# Substitutions in an antibody Fv against a Rhodococcus opacus serine protease

The target is a serine protease from Rhodococcus opacus: MGLAVPINSTTRQIIAALVSAGRVRRAWLGIAGMQVPLPPKLQGRIGSKTGLQVAGVSPGSPAAEAGLRRGDIMVELDGKPIVTTTAVQRLMVEDAIDRQIEITVWRNGALVDVFARPRELAA

The starting Fv, with VH and VL each numbered sequentially: VH: EVQLVQSGAEVKKPGASVKVSCKASGYTFTDYQMHWVRQAPGQGLEWIGGIIPRNGNTIYRRKFQGRVTMTADTSTSTVYMELSSLRSEDTAVYYCARLNYGIFDYWGQGTLVTVSS VL: DVQVTQSPSSLSASVGDRVTITCRSSQSLLLFFGYQALSWYLHKPGKAPQLLIYEASKRASGVPDRFSGSGSGTDFTLTISSLQPEDFATYYCMQTFDYPITFGQGTKVEIK

All structures and binding effects described here are computed from modelled interfaces, not measured.

## The VL loops and VH CDR-H3

Together, VL Leu30→Phe, Leu31→Asp, Asp98→Ser and Tyr99→Pro are predicted to hurt binding severely. In the parent sequence, VL Leu31 lies against target residues 30–32, VL Asp98 forms a salt bridge with target Arg70, and VL Tyr99 rests on target Pro59. The mutant cannot be placed reliably, and no single substitution can be blamed.

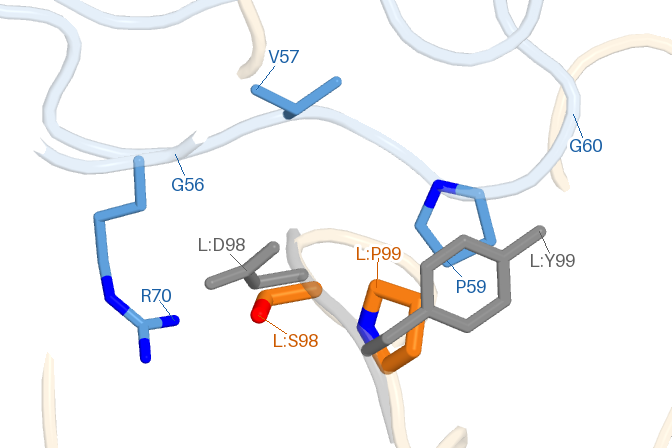
VL Tyr99→Pro and Asp98→Ser, overlaid on the parent pose near target Pro59 and Arg70, with old side chains gray, new ones orange and target residues blue. Dashes in these pictures mark polar contacts in a single prediction; the discussion ignores those that don't recur across predictions.

Combining VH Ile52→Val and Leu99→Phe with VL Leu31→Val and Phe33→Gly gives far worse predicted binding than the parent sequence. Glycine removes a ring that meets target Arg26, Gln89 and Met92 and may loosen the loop, although no dependable pose confirms this.

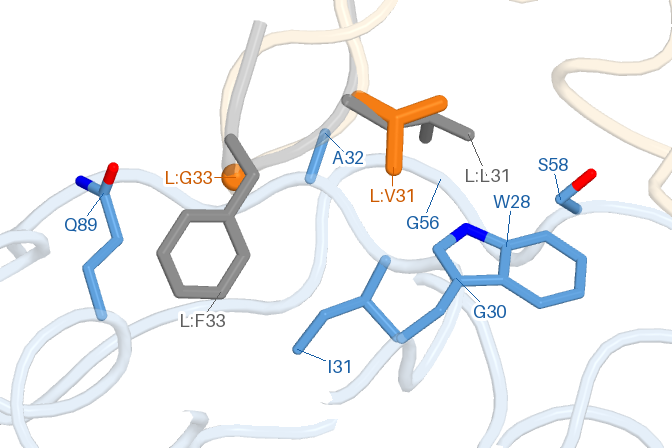
VL Phe33→Gly and Leu31→Val, overlaid on the parent pose near target Ile31 and Gln89.

With VH Tyr101→Phe and VL Phe33→Tyr, Tyr35→Ile and Phe97→Asn, modelled binding is greatly impaired. The pose is uncertain, but one plausible cost is the loss of the VL Phe97 ring, which covers the small target residues Ala32, Ala55 and Gly56.

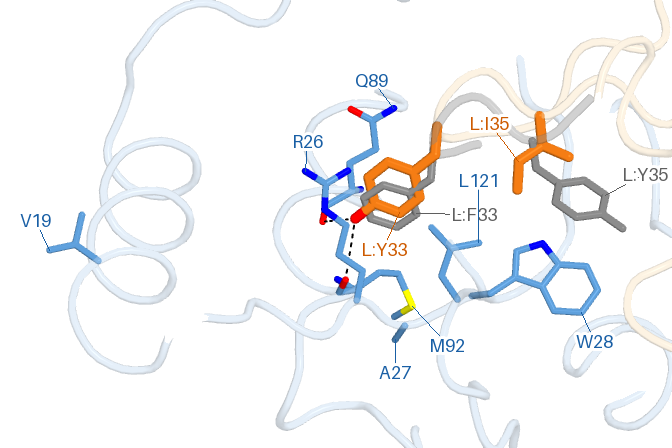
VL Phe33→Tyr and Tyr35→Ile beside target Arg26, Met92 and Leu121.

VH Asn100→Tyr leaves predicted binding on par with the parent sequence and is not kept. Neither side chain touches the target steadily, although neighbouring VH Leu99 gains contact with target Gly60.

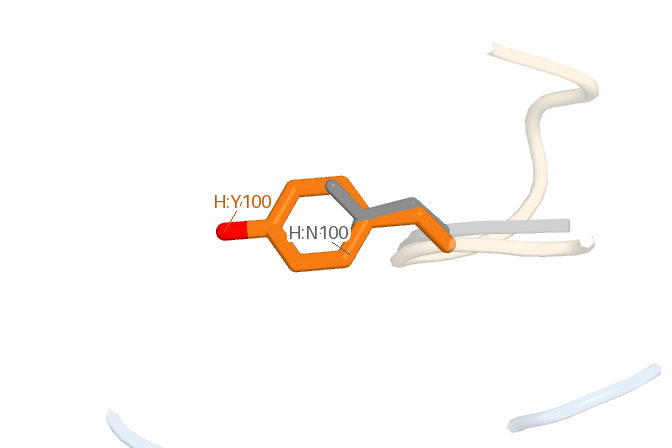
VH Asn100→Tyr, with no target residue close enough to draw.

When VH Asn100→Tyr is paired with VL Leu30→Asp, the modelled complex weakens sharply. The tyrosine alone is neutral, which implicates the aspartate. VL Leu30 only grazes target Ala32 and the mutant has no reliable pose, so contacts do not explain the loss.

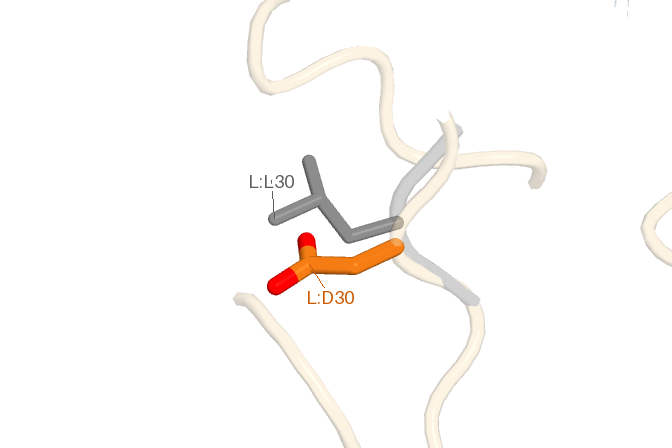
VL Leu30→Asp, with no target residue close enough to draw.

The mutant with VL Phe32→Gln, Phe33→Asp, Tyr35→Met and Ile101→Trp is predicted to be a much worse binder than the parent sequence. The two phenylalanines cover a largely nonpolar target surface including Ile31, Leu52, Val88 and Met92. Making both polar may sacrifice too much of that coverage, though the new geometry is unresolved.

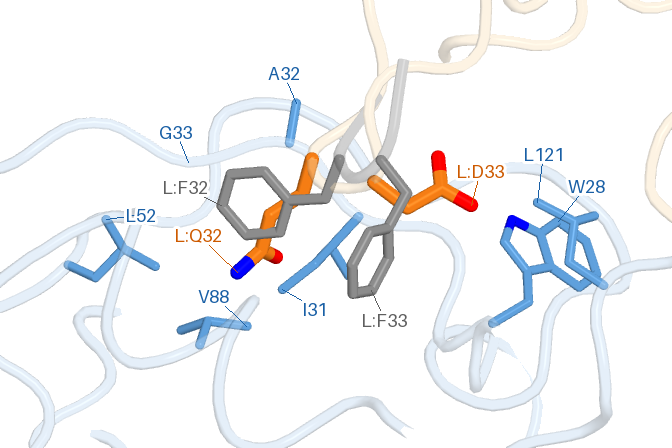
VL Phe32→Gln and Phe33→Asp, overlaid on the parent pose near target Ile31, Leu52 and Val88.

## CDR-L3 at target Pro59 and Arg70

VL Tyr99→Trp alone is predicted to hurt binding greatly. The tyrosine rests on target Pro59 and hydrogen-bonds to the target Gly60 backbone. Tryptophan is bulkier and may fit poorly in this background, but no trustworthy pose shows how.

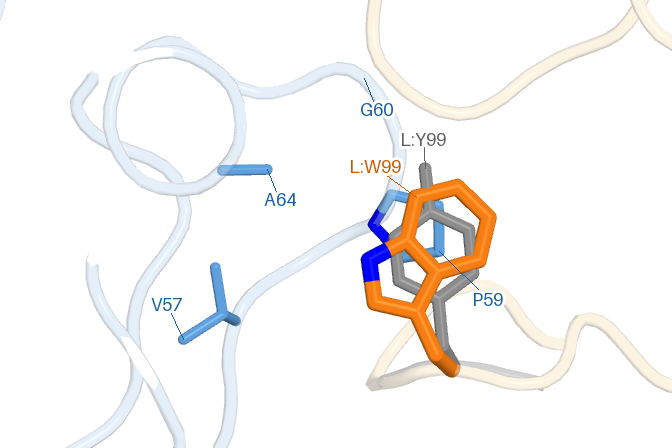
VL Tyr99→Trp beside target Pro59 and Gly60.

Relative to the parent sequence, VL Asp98→Glu is computed to bind far worse. The aspartate touches target Gly56 and pairs with target Arg70. Glutamate keeps the charge yet yields no settled pose, suggesting that side-chain geometry matters here.

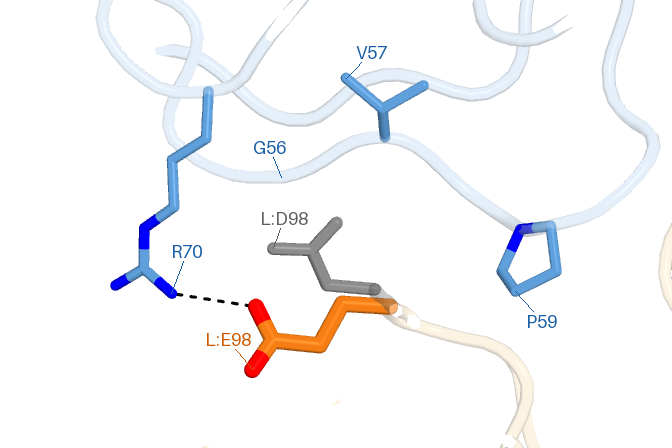
VL Asp98→Glu beside target Gly56 and Arg70.

## CDR-H3, CDR-L1 and the surrounding loops

With VH Gln33→His and Tyr101→Asn plus VL Phe32→Met and Asp98→Phe, predicted binding is essentially unchanged, and the parent sequence stays. VH His33 and Asn101 preserve hydrogen bonds to target Glu65 and the target Glu120 backbone, respectively. VL Met32 keeps the backbone bond to target Ile31 and much of the nonpolar contact. VL Phe98 lies against target Arg70, so the salt bridge appears dispensable in this combination.

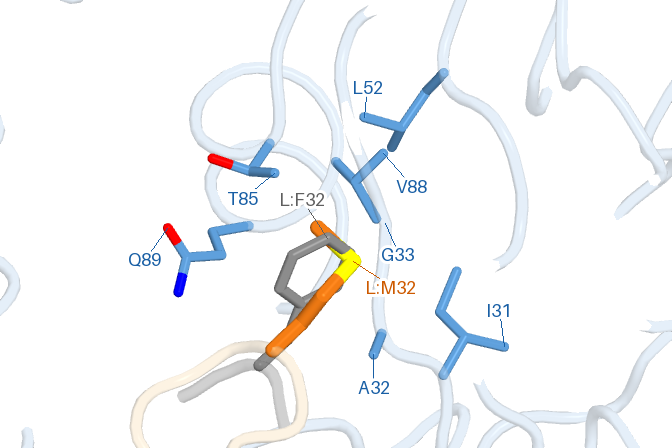
VL Phe32→Met beside target Ile31, Leu52 and Val88.

VH Tyr32→His and Tyr101→Asp with VL Phe32→Asp and Gln36→Thr are expected to make the binder far inferior to the parent sequence. VH Tyr32 and VL Gln36 have no steady target contacts, whereas both aspartates replace well-engaged aromatic rings. No clear binding mode emerges.

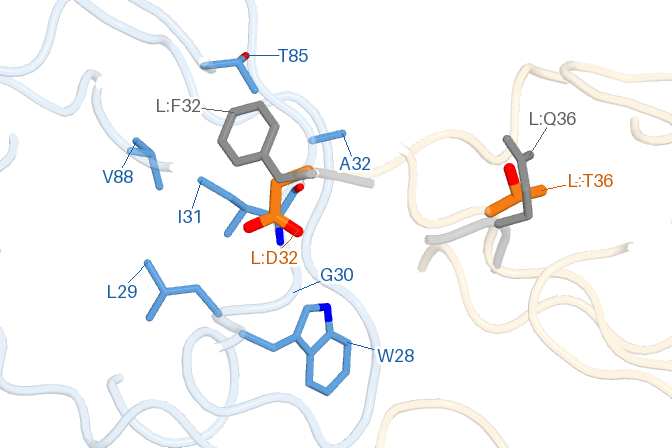
VL Phe32→Asp and Gln36→Thr near target Trp28, Ile31 and Val88.

With only VH Tyr101→Asp and VL Phe32→Asp, the modelled complex weakens, though less severely, suggesting that the two omitted substitutions add to the preceding loss. Removing ring contacts with target Trp28 and Leu52 at once may be costly, but the pose remains uncertain.

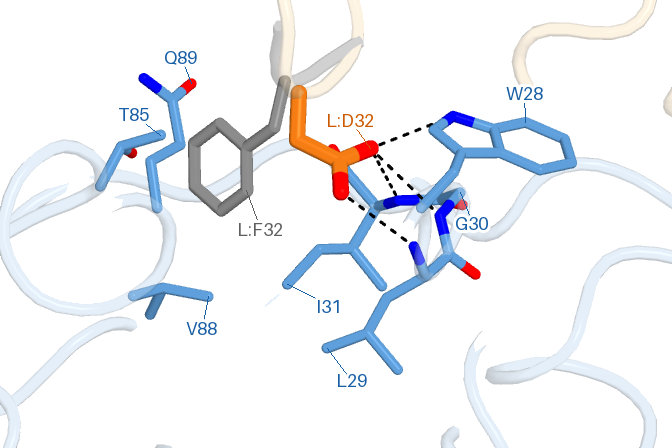
VL Phe32→Asp beside target Ile31, Thr85 and Val88.

The VH Gln33→Asn and Tyr101→Asp mutant is predicted to be a better binder and becomes the parent sequence. VH Asp101 trades the tyrosine's hydrogen bond to the target Glu120 backbone for one to target Trp28 and a salt bridge with target Arg119. The shorter VH Asn33 loses the hydrogen bond to target Glu65 in this model. The new charge pair is the likelier source of the gain, but neither substitution is tested alone.

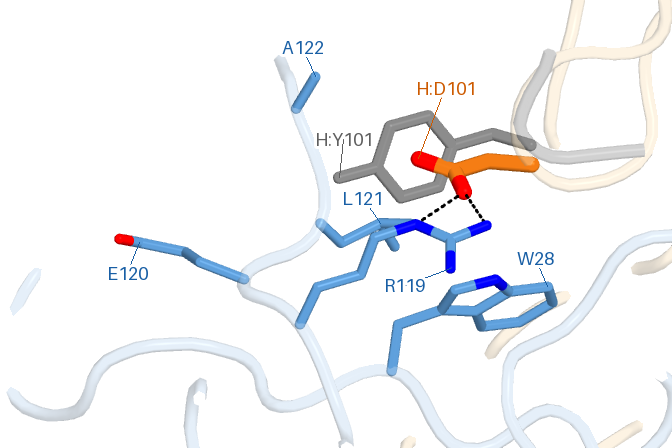
VH Tyr101→Asp beside target Trp28 and Arg119.

On this parent sequence, VL Tyr99→Trp is again predicted to hurt binding greatly and cannot be placed with confidence. Here the tyrosine contacts only target Pro59, so losing the hydrogen bond to target Gly60 cannot explain both results.

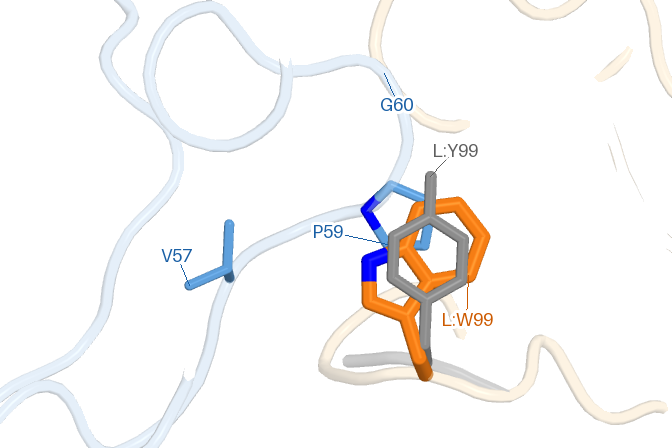
VL Tyr99→Trp, overlaid on the parent pose near target Pro59 and Gly60.

VH Asn100→Tyr now gives better computed binding than the parent sequence and is carried forward. Where asparagine makes no steady contact, tyrosine lies against target Arg119. VH Asp101 and Gly102 gain backbone hydrogen bonds to target Gly60 and Pro59, respectively. VL Tyr35 loses contact with target Leu121, while VL Lys58 no longer sits near the like-charged target Arg26. Since the same substitution is neutral in the starting design, its benefit probably depends on how VH Asn33 and Asp101 position the loop.

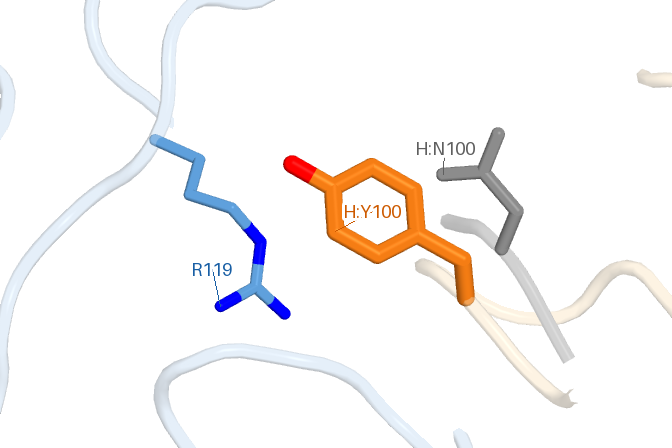
VH Asn100→Tyr beside target Arg119.

With VL Tyr35→Met and Thr96→Trp, predicted binding is heavily impaired. In the parent sequence, VL Tyr35 touches target Trp28, while VL Thr96 sits against target Pro59 and bonds through its backbone to target Ser58. Tryptophan may crowd this close approach, although there is no reliable pose to inspect.

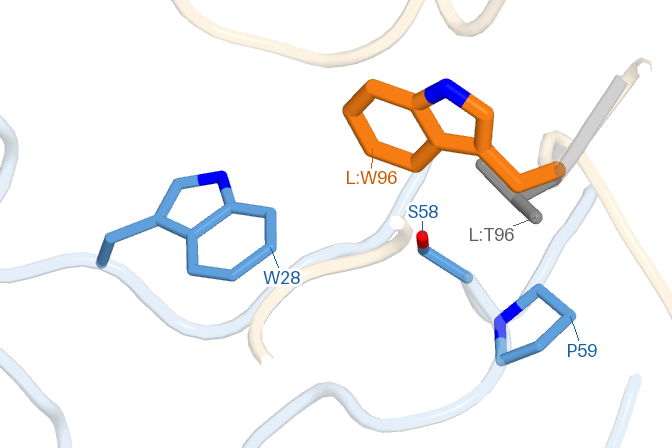
VL Thr96→Trp beside target Trp28, Ser58 and Pro59.

VH Pro53→Leu with VL Phe32→Asp, Tyr35→Val and Tyr99→Trp is expected to make the binder superior to the parent sequence, and all four are kept. VL Asp32 loses contact with target Leu52 but retains the backbone bond to target Ile31 and adds a hydrogen bond to the target Gly33 backbone. VL Val35 and Trp99 maintain contact with target Trp28 and Pro59, respectively, and VH residue 53 has no steady contact before or after. No substitution can be credited alone, and the contacts do not explain why VL Trp99 is now tolerated.

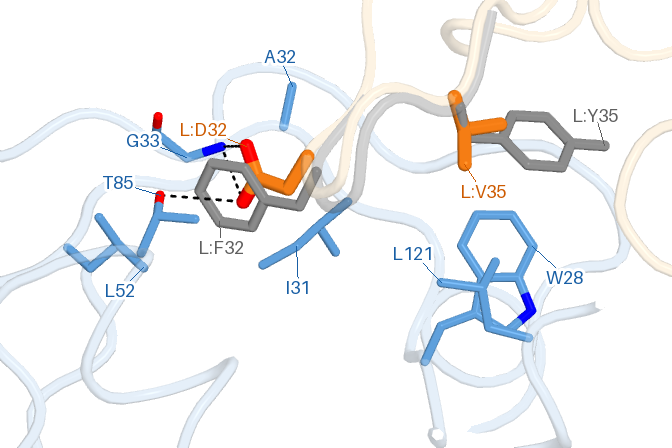
VL Phe32→Asp and Tyr35→Val beside target Trp28, Ile31 and Gly33.

## The interface as a whole

This last mutant is the best design, predicted to bind far better than the start. It carries VH Gln33→Asn, Pro53→Leu, Asn100→Tyr and Tyr101→Asp, with VL Phe32→Asp, Tyr35→Val and Tyr99→Trp.

Its sequence is: VH: EVQLVQSGAEVKKPGASVKVSCKASGYTFTDYNMHWVRQAPGQGLEWIGGIILRNGNTIYRRKFQGRVTMTADTSTSTVYMELSSLRSEDTAVYYCARLYDGIFDYWGQGTLVTVSS VL: DVQVTQSPSSLSASVGDRVTITCRSSQSLLLDFGVQALSWYLHKPGKAPQLLIYEASKRASGVPDRFSGSGSGTDFTLTISSLQPEDFATYYCMQTFDWPITFGQGTKVEIK

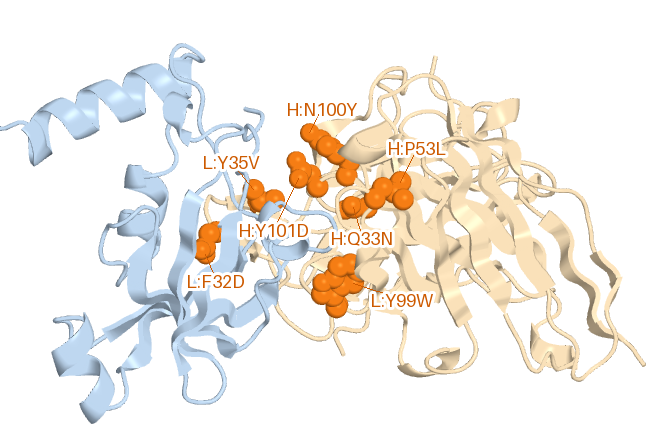
The final complex, with the target pale blue, the binder pale orange and side chains that differ from the start as orange spheres.

The predictions favor an aspartate at VH 101 beside a tyrosine at VH 100, both engaging target Arg119, and a hydrogen-bond donor at VH 33 facing target Glu65. They also favor enclosing target Pro59 with VH Leu99, VL Ile101, a compact VL Thr96 and an aromatic ring at VL 99. VL Phe97 and VL residue 32 anchor the loops through backbone bonds to target Val57 and Ile31, respectively. Depending on the background, VL 32 can offer either nonpolar contact or an aspartate hydrogen bond. Opposite target Arg70, aspartate is favored over glutamate at VL 98.

The predictions disfavor aspartate at VL 30, tryptophan introduced alone at VL 99, and the tested combinations that enlarge VL 96 or remove the rings at VL 33 or 97. They also favor retesting substitutions after the parent sequence changes, since one that is neutral or harmful in one background can belong to a better design in another.